Computed binder substitutions against a Big-1 domain protein

The target is a Big-1 domain-containing protein from Planctomycetota, and the binder is a 66-residue minibinder.

Target sequence: MKLVNRKSMFFYLMCIGILFMNSCAQTPPYGEAIKIIVTPHKLSICSGSEDTIFVKLLDKEGGPLFGMEVKAVSTSPTVATVTPGALTDATGKATFTVKGISPGATTIVLSVAGQKATMEVIFIEH
Starting binder sequence: SFREQAEEMAANVDDPFELIDLIGLLIRNARAMRDDPEIRERYLEAIEIYMERLVEAIEEEEEANQ

Predicted complex (target, then binder):
């Protein structure tokens, strides 16, 4: 039983009204929609090791994009694997785990909304 | 799916004030992405999900105060 249905309806009406007003406006096309920042740009990893990379998503005003899915692919998964997808948090950050498999080099391709960024992984044999 | 991921993320937040802050951020994201209808629609869905979660969190606090 929802004792707060009036509050729910009021919040929805306010949010919907704001977004509908923006939907009715015609605006010029923007150049860049999403800025993708990958940290680090290069990663060295050892056998049996895992390490973390971070992806930060910003809008064109520099604000964080929350709840966006970033997909990741290793071009040589026999060298290193990566978490296939992660959602950005309230700071606009998504976290991926890279696991070293065998010596070599690979590229991690990160994609969101048709935009791509890359970073390099080098597996160092010991 | 996107909807299931958003529901799972929202379910992990219990503080009504944190939910209000996240809804505010989602509204700003929808506005910033207004030129991409697919992404904007995803943010509209997320706002709905977080609003439903906020109502639940408020009800839980009201029950705890009885």
């Amino acid at each position: 039983m929802k004792l707060v249905n009036r509050k729910s309806m009021f919040f929805y009406l306010m949010c919907i009204g704001i977004l509908f007003m923006n939907s009715c406006a015609q605006t010029p096309p923007y150049g860049e929609a999403i800025k993708i920042i990958v940290t680090p740009h290069k990663l060295s990893i050892c056998s049996g090791s895992e390490d973390t990379i971070f992806v930060k998503l910003l809008d064109k005003e520099g604000g964080p994009l929350f709840g966006m899915e970033v997909k990741a692919v290793s071009t040589s998964p026999t060298v290193a694997t990566v978490t296939p997808g992660a959602l950005t948090d309230a700071t606009g950050k998504a976290t991926f785990t890279v696991k070293g498999i065998s010596p070599g080099a690979t590229t991690i391709v990160l994609s969101v909304a048709g935009q791509k960024a890359t970073m390099e992984v080098i597996f160092i044999e010991h | 799916s996107f909807r299931e991921q958003a529901e799972e993320m929202a379910a992990n937040v219990d503080d009504p004030f944190e939910l209000i802050d996240l809804i505010g951020l989602l509204i700003r994201n929808a506005r910033a992405m207004r030129d991409d209808p697919e992404i904007r629609e995803r943010y509209l869905e997320a706002i709905e999900i977080y609003m439903e979660r906020l109502v639940e969190a408020i009800e839980e606090e009201e029950e705890a105060n009885q």

Structures and outcomes alike are computed here, not measured: a model predicts each complex and scores the interface it has predicted.

The first round makes a single substitution in the binder's second helix, Ala32Leu. The modelled interaction gets much weaker, so the starting design remains the running best. Ala32 is a small residue resting against the target's Asp59. With leucine there, the model no longer settles on a reliable placement of the binder, so no new contacts can be read. A likely reason is size: leucine is much bulkier than alanine, and the space beside Asp59 may not admit it.

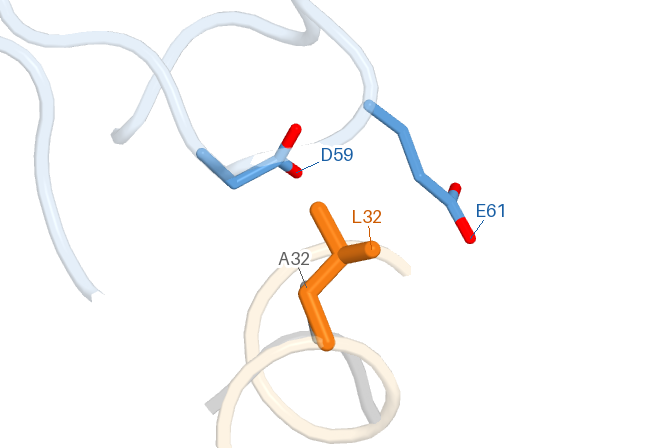
Ala32Leu, laid onto the earlier design's pose, with target residues Asp59 and Glu61; the old side chain is gray, the new one orange and the target blue. Here and below, any dashes link polar atoms that lie close in one sampled model; the text follows the consensus of the predictions, so the two can differ.

Next comes Leu26Gln, also in helix 2. By the score it is far inferior, and the starting design stays in place. Leu26 lies against the target's Phe66, a greasy side chain meeting an aromatic ring. The glutamine version gives no trustworthy pose. Glutamine is close to leucine in size but polar, so the loss probably reflects a poorer match to the hydrophobic ring.

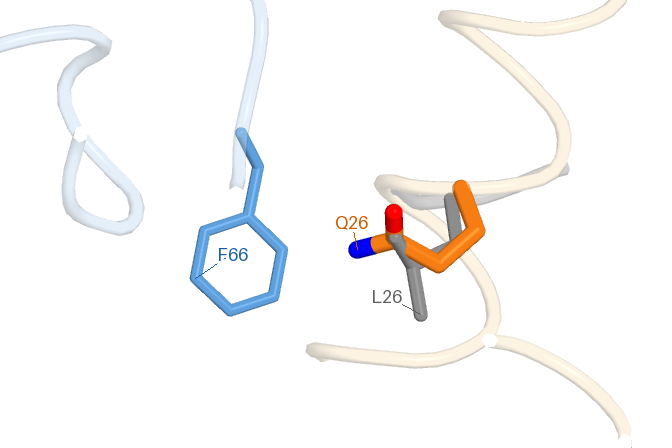
Leu26Gln, laid onto the earlier design's pose, with target residue Phe66.

The following round tries Leu22Phe, one helical turn before Leu26. The variant ranks far below the running best, which is kept. Leu22 starts out against the target's Phe66; the new phenylalanine sits against the target's Ala90 instead, and the whole binder shifts. Phe2 of the binder gains a contact with the target's Gly67, but Met9 loses Leu87, and Leu25 loses both Phe66 and Ala90. The larger ring seems to push its neighbors out of a well-packed arrangement, costing more than it brings.

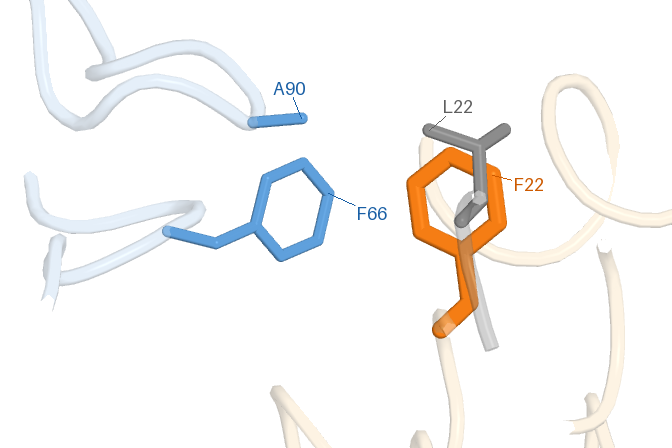
Leu22Phe with target residues Phe66 and Ala90.

Three substitutions then go in together: Leu26Ile, Asp35Leu and Glu52Asp. The combination is predicted to bind far less well, and the starting design is retained. Leu26 is the residue against the target's Phe66. Asp35, in the loop after helix 2, forms a salt bridge with the target's Lys60, while Glu52 in helix 3 has no lasting target contact. The model finds no dependable pose for the triple variant. Leucine at 35 cannot keep the charge pairing with Lys60, which may contribute, but the round cannot divide the blame among the three.

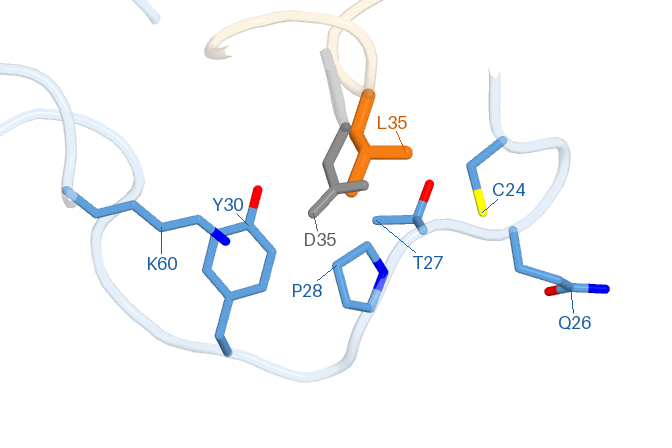
Asp35Leu with target residues Cys24, Gln26, Thr27, Pro28, Tyr30 and Lys60.

Another triple follows, Leu26Arg/Asp35Val/Leu44Phe, made on the same starting design. It too is far inferior by the score and is not carried forward. Leu26 again gives up its place against the target's Phe66, Asp35 its salt bridge with Lys60, and Leu44, in helix 3, its contact with the target's Leu19. No reliable arrangement replaces them. Putting a positive charge where leucine meets an aromatic ring is a plausible part of the trouble, though the three effects remain tangled.

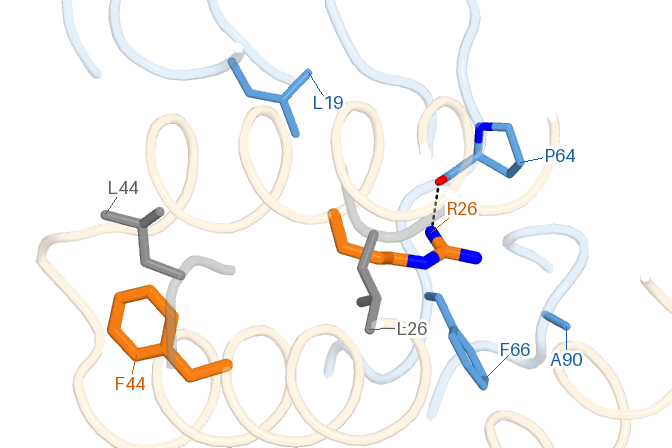
Leu26Arg and Leu44Phe with target residues Leu19, Pro64, Phe66 and Ala90.

Position 26 is now tested alone with an aromatic residue, Leu26Phe. The modelled interaction gets weaker, though the drop is smaller than in the rounds so far, and the running best does not change. Here the model does commit to a pose, but a different one from the starting design's. The new phenylalanine still lies against the target's Phe66, so the hydrophobic contact survives. Its greater size may be what forces the binder into another, less favorable placement.

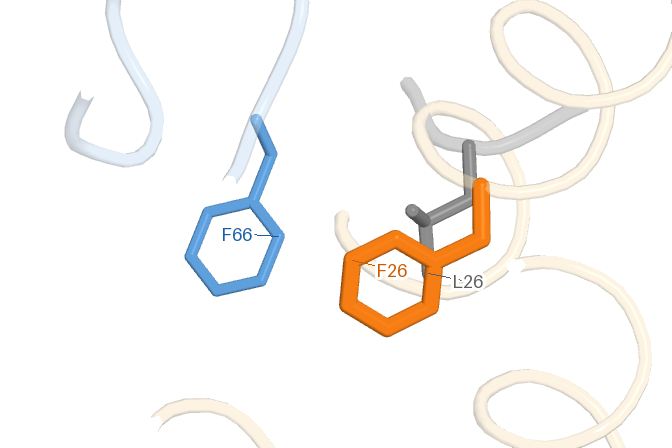
Leu26Phe with target residue Phe66.

Ala30Asp, in helix 2, is the next substitution. The result is far worse by the score, and the starting design holds. Ala30 has no steady contact with the target, and the aspartate variant yields no pose worth reading. The contacts therefore don't explain the loss; all that is certain is that a small, neutral residue becomes a larger, negatively charged one.

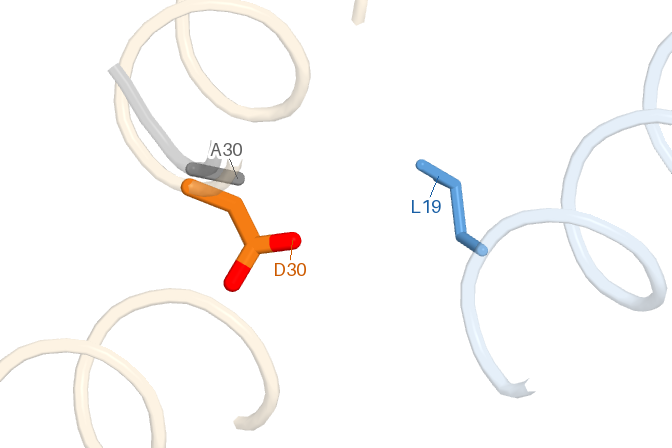
Ala30Asp with target residue Leu19.

The next round turns to the loop after helix 2 with Arg34Gly. Again the predicted binding falls a long way, and the starting design is kept. Arg34 only grazes the target's Thr27, so little direct contact is at stake, yet the model loses confidence in the complex. One possibility is that glycine, the most flexible residue, loosens the link between helices 2 and 3.

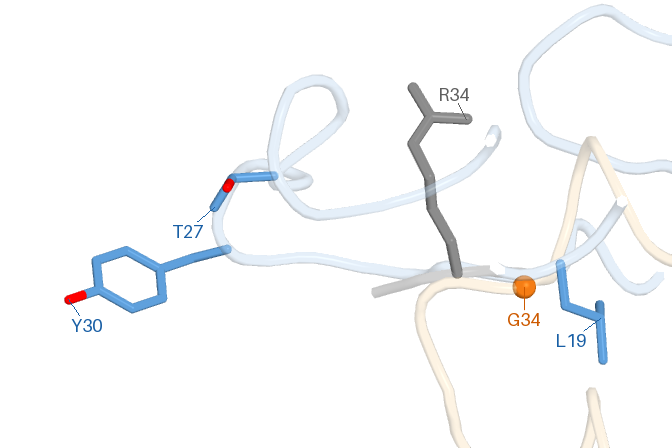
Arg34Gly with target residues Leu19, Thr27 and Tyr30.

Gly24Arg, Leu25Gln and Tyr50Phe are then made together. This set ranks far below the running best and is dropped. Gly24, in helix 2, has no steady target contact. Its neighbor Leu25 lies against the target's Phe66 and Ala90, and Tyr50, in helix 3, also rests on Phe66. The variant gives no dependable pose. Replacing leucine with polar glutamine at a hydrophobic contact is a reasonable suspect, but nothing here separates it from the other two substitutions.

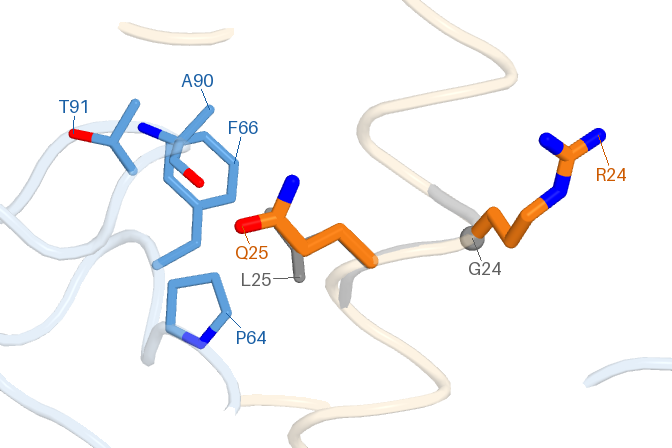
Leu25Gln and Gly24Arg, laid onto the earlier design's pose, with target residues Pro64, Phe66, Ala90 and Thr91.

Asn29Asp is a subtle substitution in the middle of the helix 2 contact surface. Its effect is not subtle: the variant is far inferior by the score, and the starting design stays. The Asn29 side chain hydrogen-bonds to the target's backbone at Pro64 and Phe66 and also lies against Leu65. With aspartate, no confident placement emerges. The two side chains are almost the same size, so the likely cause is the exchange of a neutral amide for a negative charge, which suits those backbone hydrogen bonds less well.

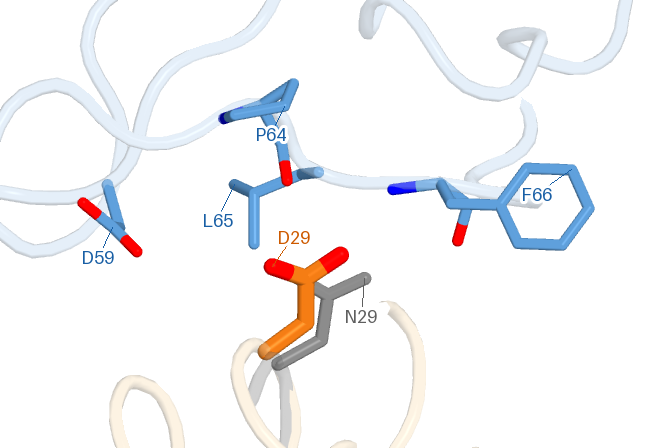
Asn29Asp, laid onto the earlier design's pose, with target residues Asp59, Pro64, Leu65 and Phe66.

Position 32 comes up again, this time as Ala32Ile. The modelled interaction is much weaker, and the running best is unchanged. Alanine's contact with the target's Asp59 is once more replaced by an arrangement the model cannot settle. Isoleucine has a different shape from leucine but a similar bulk, and both fail, which fits the idea that this spot wants a small side chain.

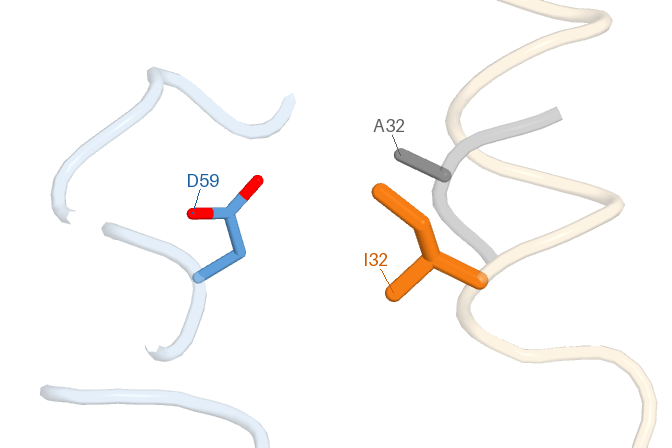
Ala32Ile with target residue Asp59.

The next round combines Gln5Arg and Ala6Ile in helix 1 with Arg31Glu in helix 2. This triple is superior by the score and becomes the new running best. Gln5 lies against the target's Leu87; Arg5 keeps that contact and adds a salt bridge with the target's Glu69. Ile6 lightly touches Gly67 and Leu87, where Ala6 had no steady contact. Arg31 gives up a faint touch on the target's Asn22, and Glu31 makes no lasting contact. The binder also shifts slightly. The new pairing of opposite charges at Glu69 is the clearest candidate for the gain, but the three substitutions are not tested apart.

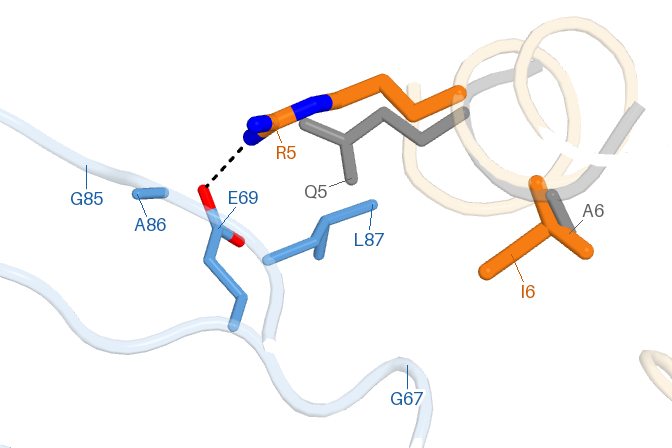
Gln5Arg and Ala6Ile with target residues Gly67, Glu69, Gly85, Ala86 and Leu87.

On that improved design, Phe2Tyr is made near the start of helix 1. The predicted interaction gets stronger again, and this variant takes over as the running best. Phe2 merely brushes the target's Gly67. Tyr2 forms a side-chain hydrogen bond to the backbone of Gly67 and lies against Leu87, with a small shift of the binder. Because this is a single substitution, the gain belongs to it, and the likely reason is the hydroxyl group, which lets an aromatic side chain make a polar contact as well.

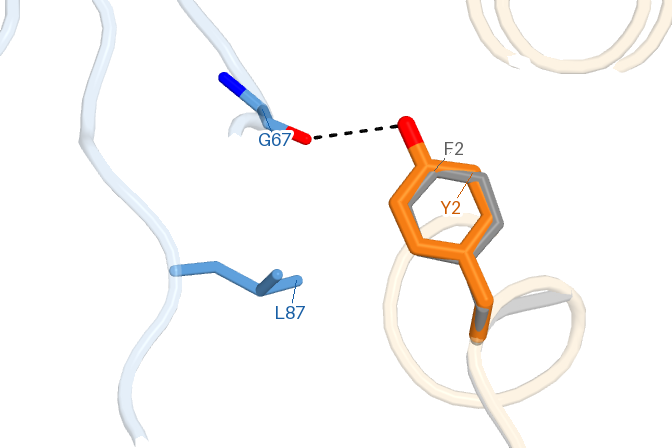
Phe2Tyr, with the old binder laid onto the new pose, and target residues Gly67 and Leu87.

Glu62Asn, near the end of helix 3, is tried next. By the score it is about level with the running best, which is therefore kept. Neither glutamate nor asparagine makes a steady contact with the target here. Ile6 comes to lie against the target's Leu87, but this brings no clear benefit. A position away from the interface would be expected to matter little.

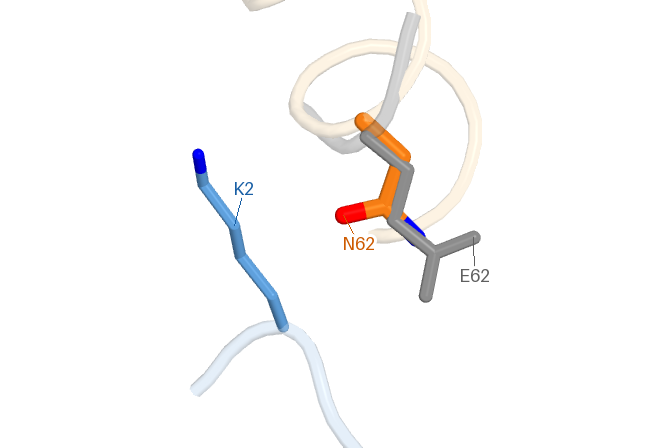
Glu62Asn, with the old binder laid onto the new pose, and target residue Lys2.

Then come Phe17Leu in helix 2, Asp35Glu in the loop and Ile47Arg in helix 3. Together they leave the modelled interaction roughly where it was, and the running best stands. The contacts, however, change considerably. Leu17 reaches the target's Phe11 and Tyr12, which Phe17 did not steadily touch, and Arg47 lies against Phe20 where Ile47 only skimmed Leu19. Pro16 picks up Tyr12, and Ile20 picks up Tyr12 and Cys15. Asp35 had only a slight touch on Gln26 in the running best, and Glu35 has no steady contact. Why so many added contacts bring no net gain is not evident from the contacts themselves.

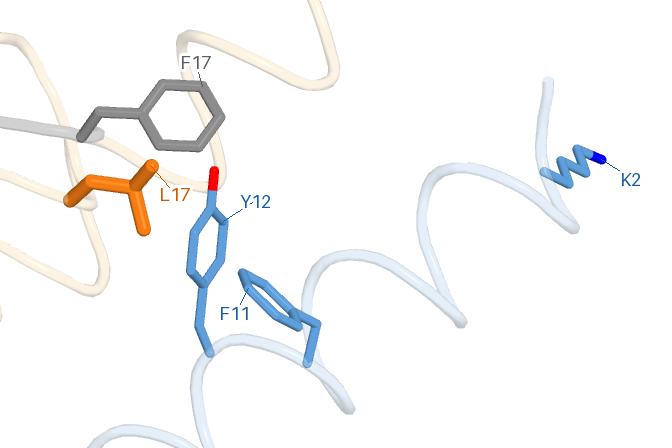
Phe17Leu with target residues Lys2, Phe11 and Tyr12.

The next round makes Tyr2Phe, Arg5Glu and Glu31Arg on the running best. The result is inferior by the score, and the running best is retained. Phe2 loses the hydrogen bond to Gly67 and now just grazes Gly67 and Leu87. Glu5 still lies against Leu87 but has no salt bridge with the target's Glu69. Position 31 exchanges a faint touch on Ser23 for no steady contact. Setting a negative side chain near the negative Glu69 probably hurts, though the lost tyrosine hydroxyl may count as well.

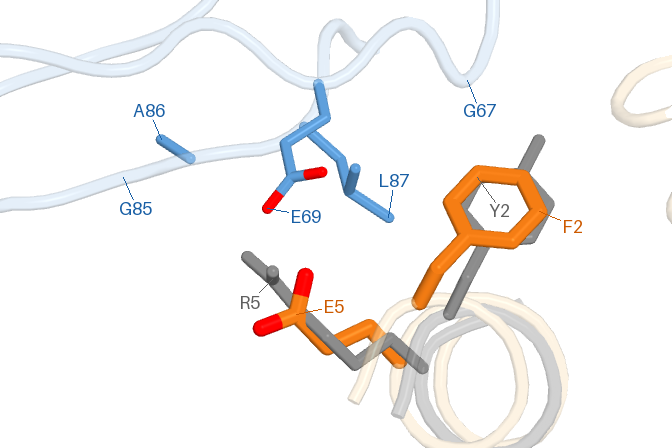
Arg5Glu and Tyr2Phe with target residues Gly67, Glu69, Gly85, Ala86 and Leu87.

Arg5Gln, Arg34Pro and Val55Ile are made together in the round after that. The modelled interaction gets weaker, and the running best is not replaced. Gln5 keeps its contact with Leu87 but loses the salt bridge with Glu69. Pro34 lies against the target's Ala33, where Arg34 touched Ala25 and Gln26 only lightly, and position 55 has no steady contact either way. The binder shifts; Ile6 gains Leu87, while Ile39 in helix 3 loses the target's Met68. Losing the charge pair at Glu69 is a sensible partial explanation, not an isolated one.

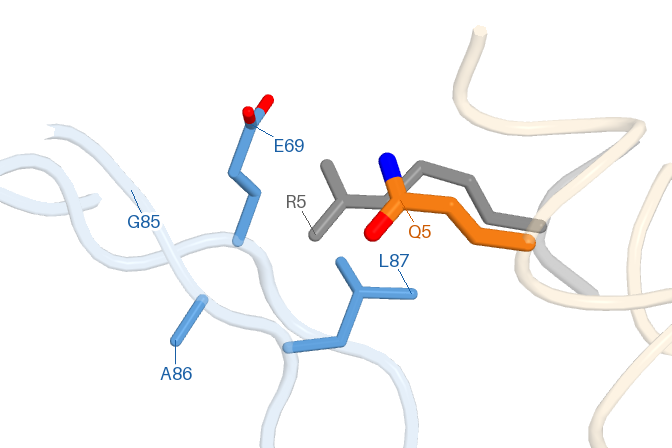
Arg5Gln with target residues Glu69, Gly85, Ala86 and Leu87.

The best design overall is therefore the one carrying Phe2Tyr/Gln5Arg/Ala6Ile/Arg31Glu, and it is predicted to be far better than the starting design.

Final binder sequence: SYRERIEEMAANVDDPFELIDLIGLLIRNAEAMRDDPEIRERYLEAIEIYMERLVEAIEEEEEANQ

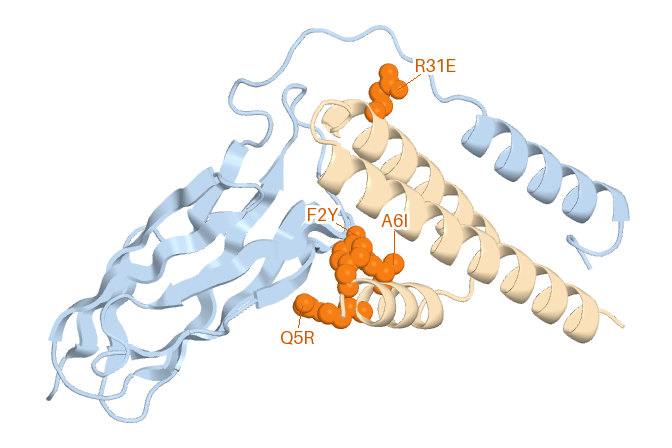
The whole final complex, with the target pale blue, the binder pale orange and the side chains that differ from the start shown as orange spheres.

What this target wants, as far as the predictions go, is a hydrophobic surface built around its Phe66, with a few well-placed polar contacts at the edges. Binder residues Met9, Leu22, Leu25, Leu26, Tyr43 and Tyr50 all lie against Phe66. At 22 and 26 the predictions favor leucine: phenylalanine alone is worse at either position, and glutamine alone is far worse at 26. Isoleucine and arginine at 26, and glutamine at 25, appear only in combinations that do badly, so the case against them is weaker.

Asn29 is best left alone, since its neutral side chain bonds to the backbone of Pro64 and Phe66 and aspartate there is heavily penalized. Position 32, beside Asp59, favors alanine over either leucine or isoleucine. Aspartate at 30 and glycine at 34 are also to be avoided, although the contacts say little about why.

In helix 1, the predictions favor tyrosine at position 2, an aromatic residue that can also hydrogen-bond to the backbone of Gly67. They lean toward a positive residue at 5, facing Glu69 and resting on Leu87: arginine arrives with a gain, and glutamate or glutamine in its place comes with a loss, but always alongside other substitutions. The contributions of Ile6 and Glu31 are likewise unresolved. In helix 3, Ile39 against Met68 and Ala113, and Tyr43 bonded to the backbone of Phe66, belong to the final predicted interface but are never substituted, so keeping them is prudent rather than proven. Finally, additional contacts with the target's Phe11, Tyr12 and Phe20 are not a goal in themselves, since the one variant that gains them scores no better.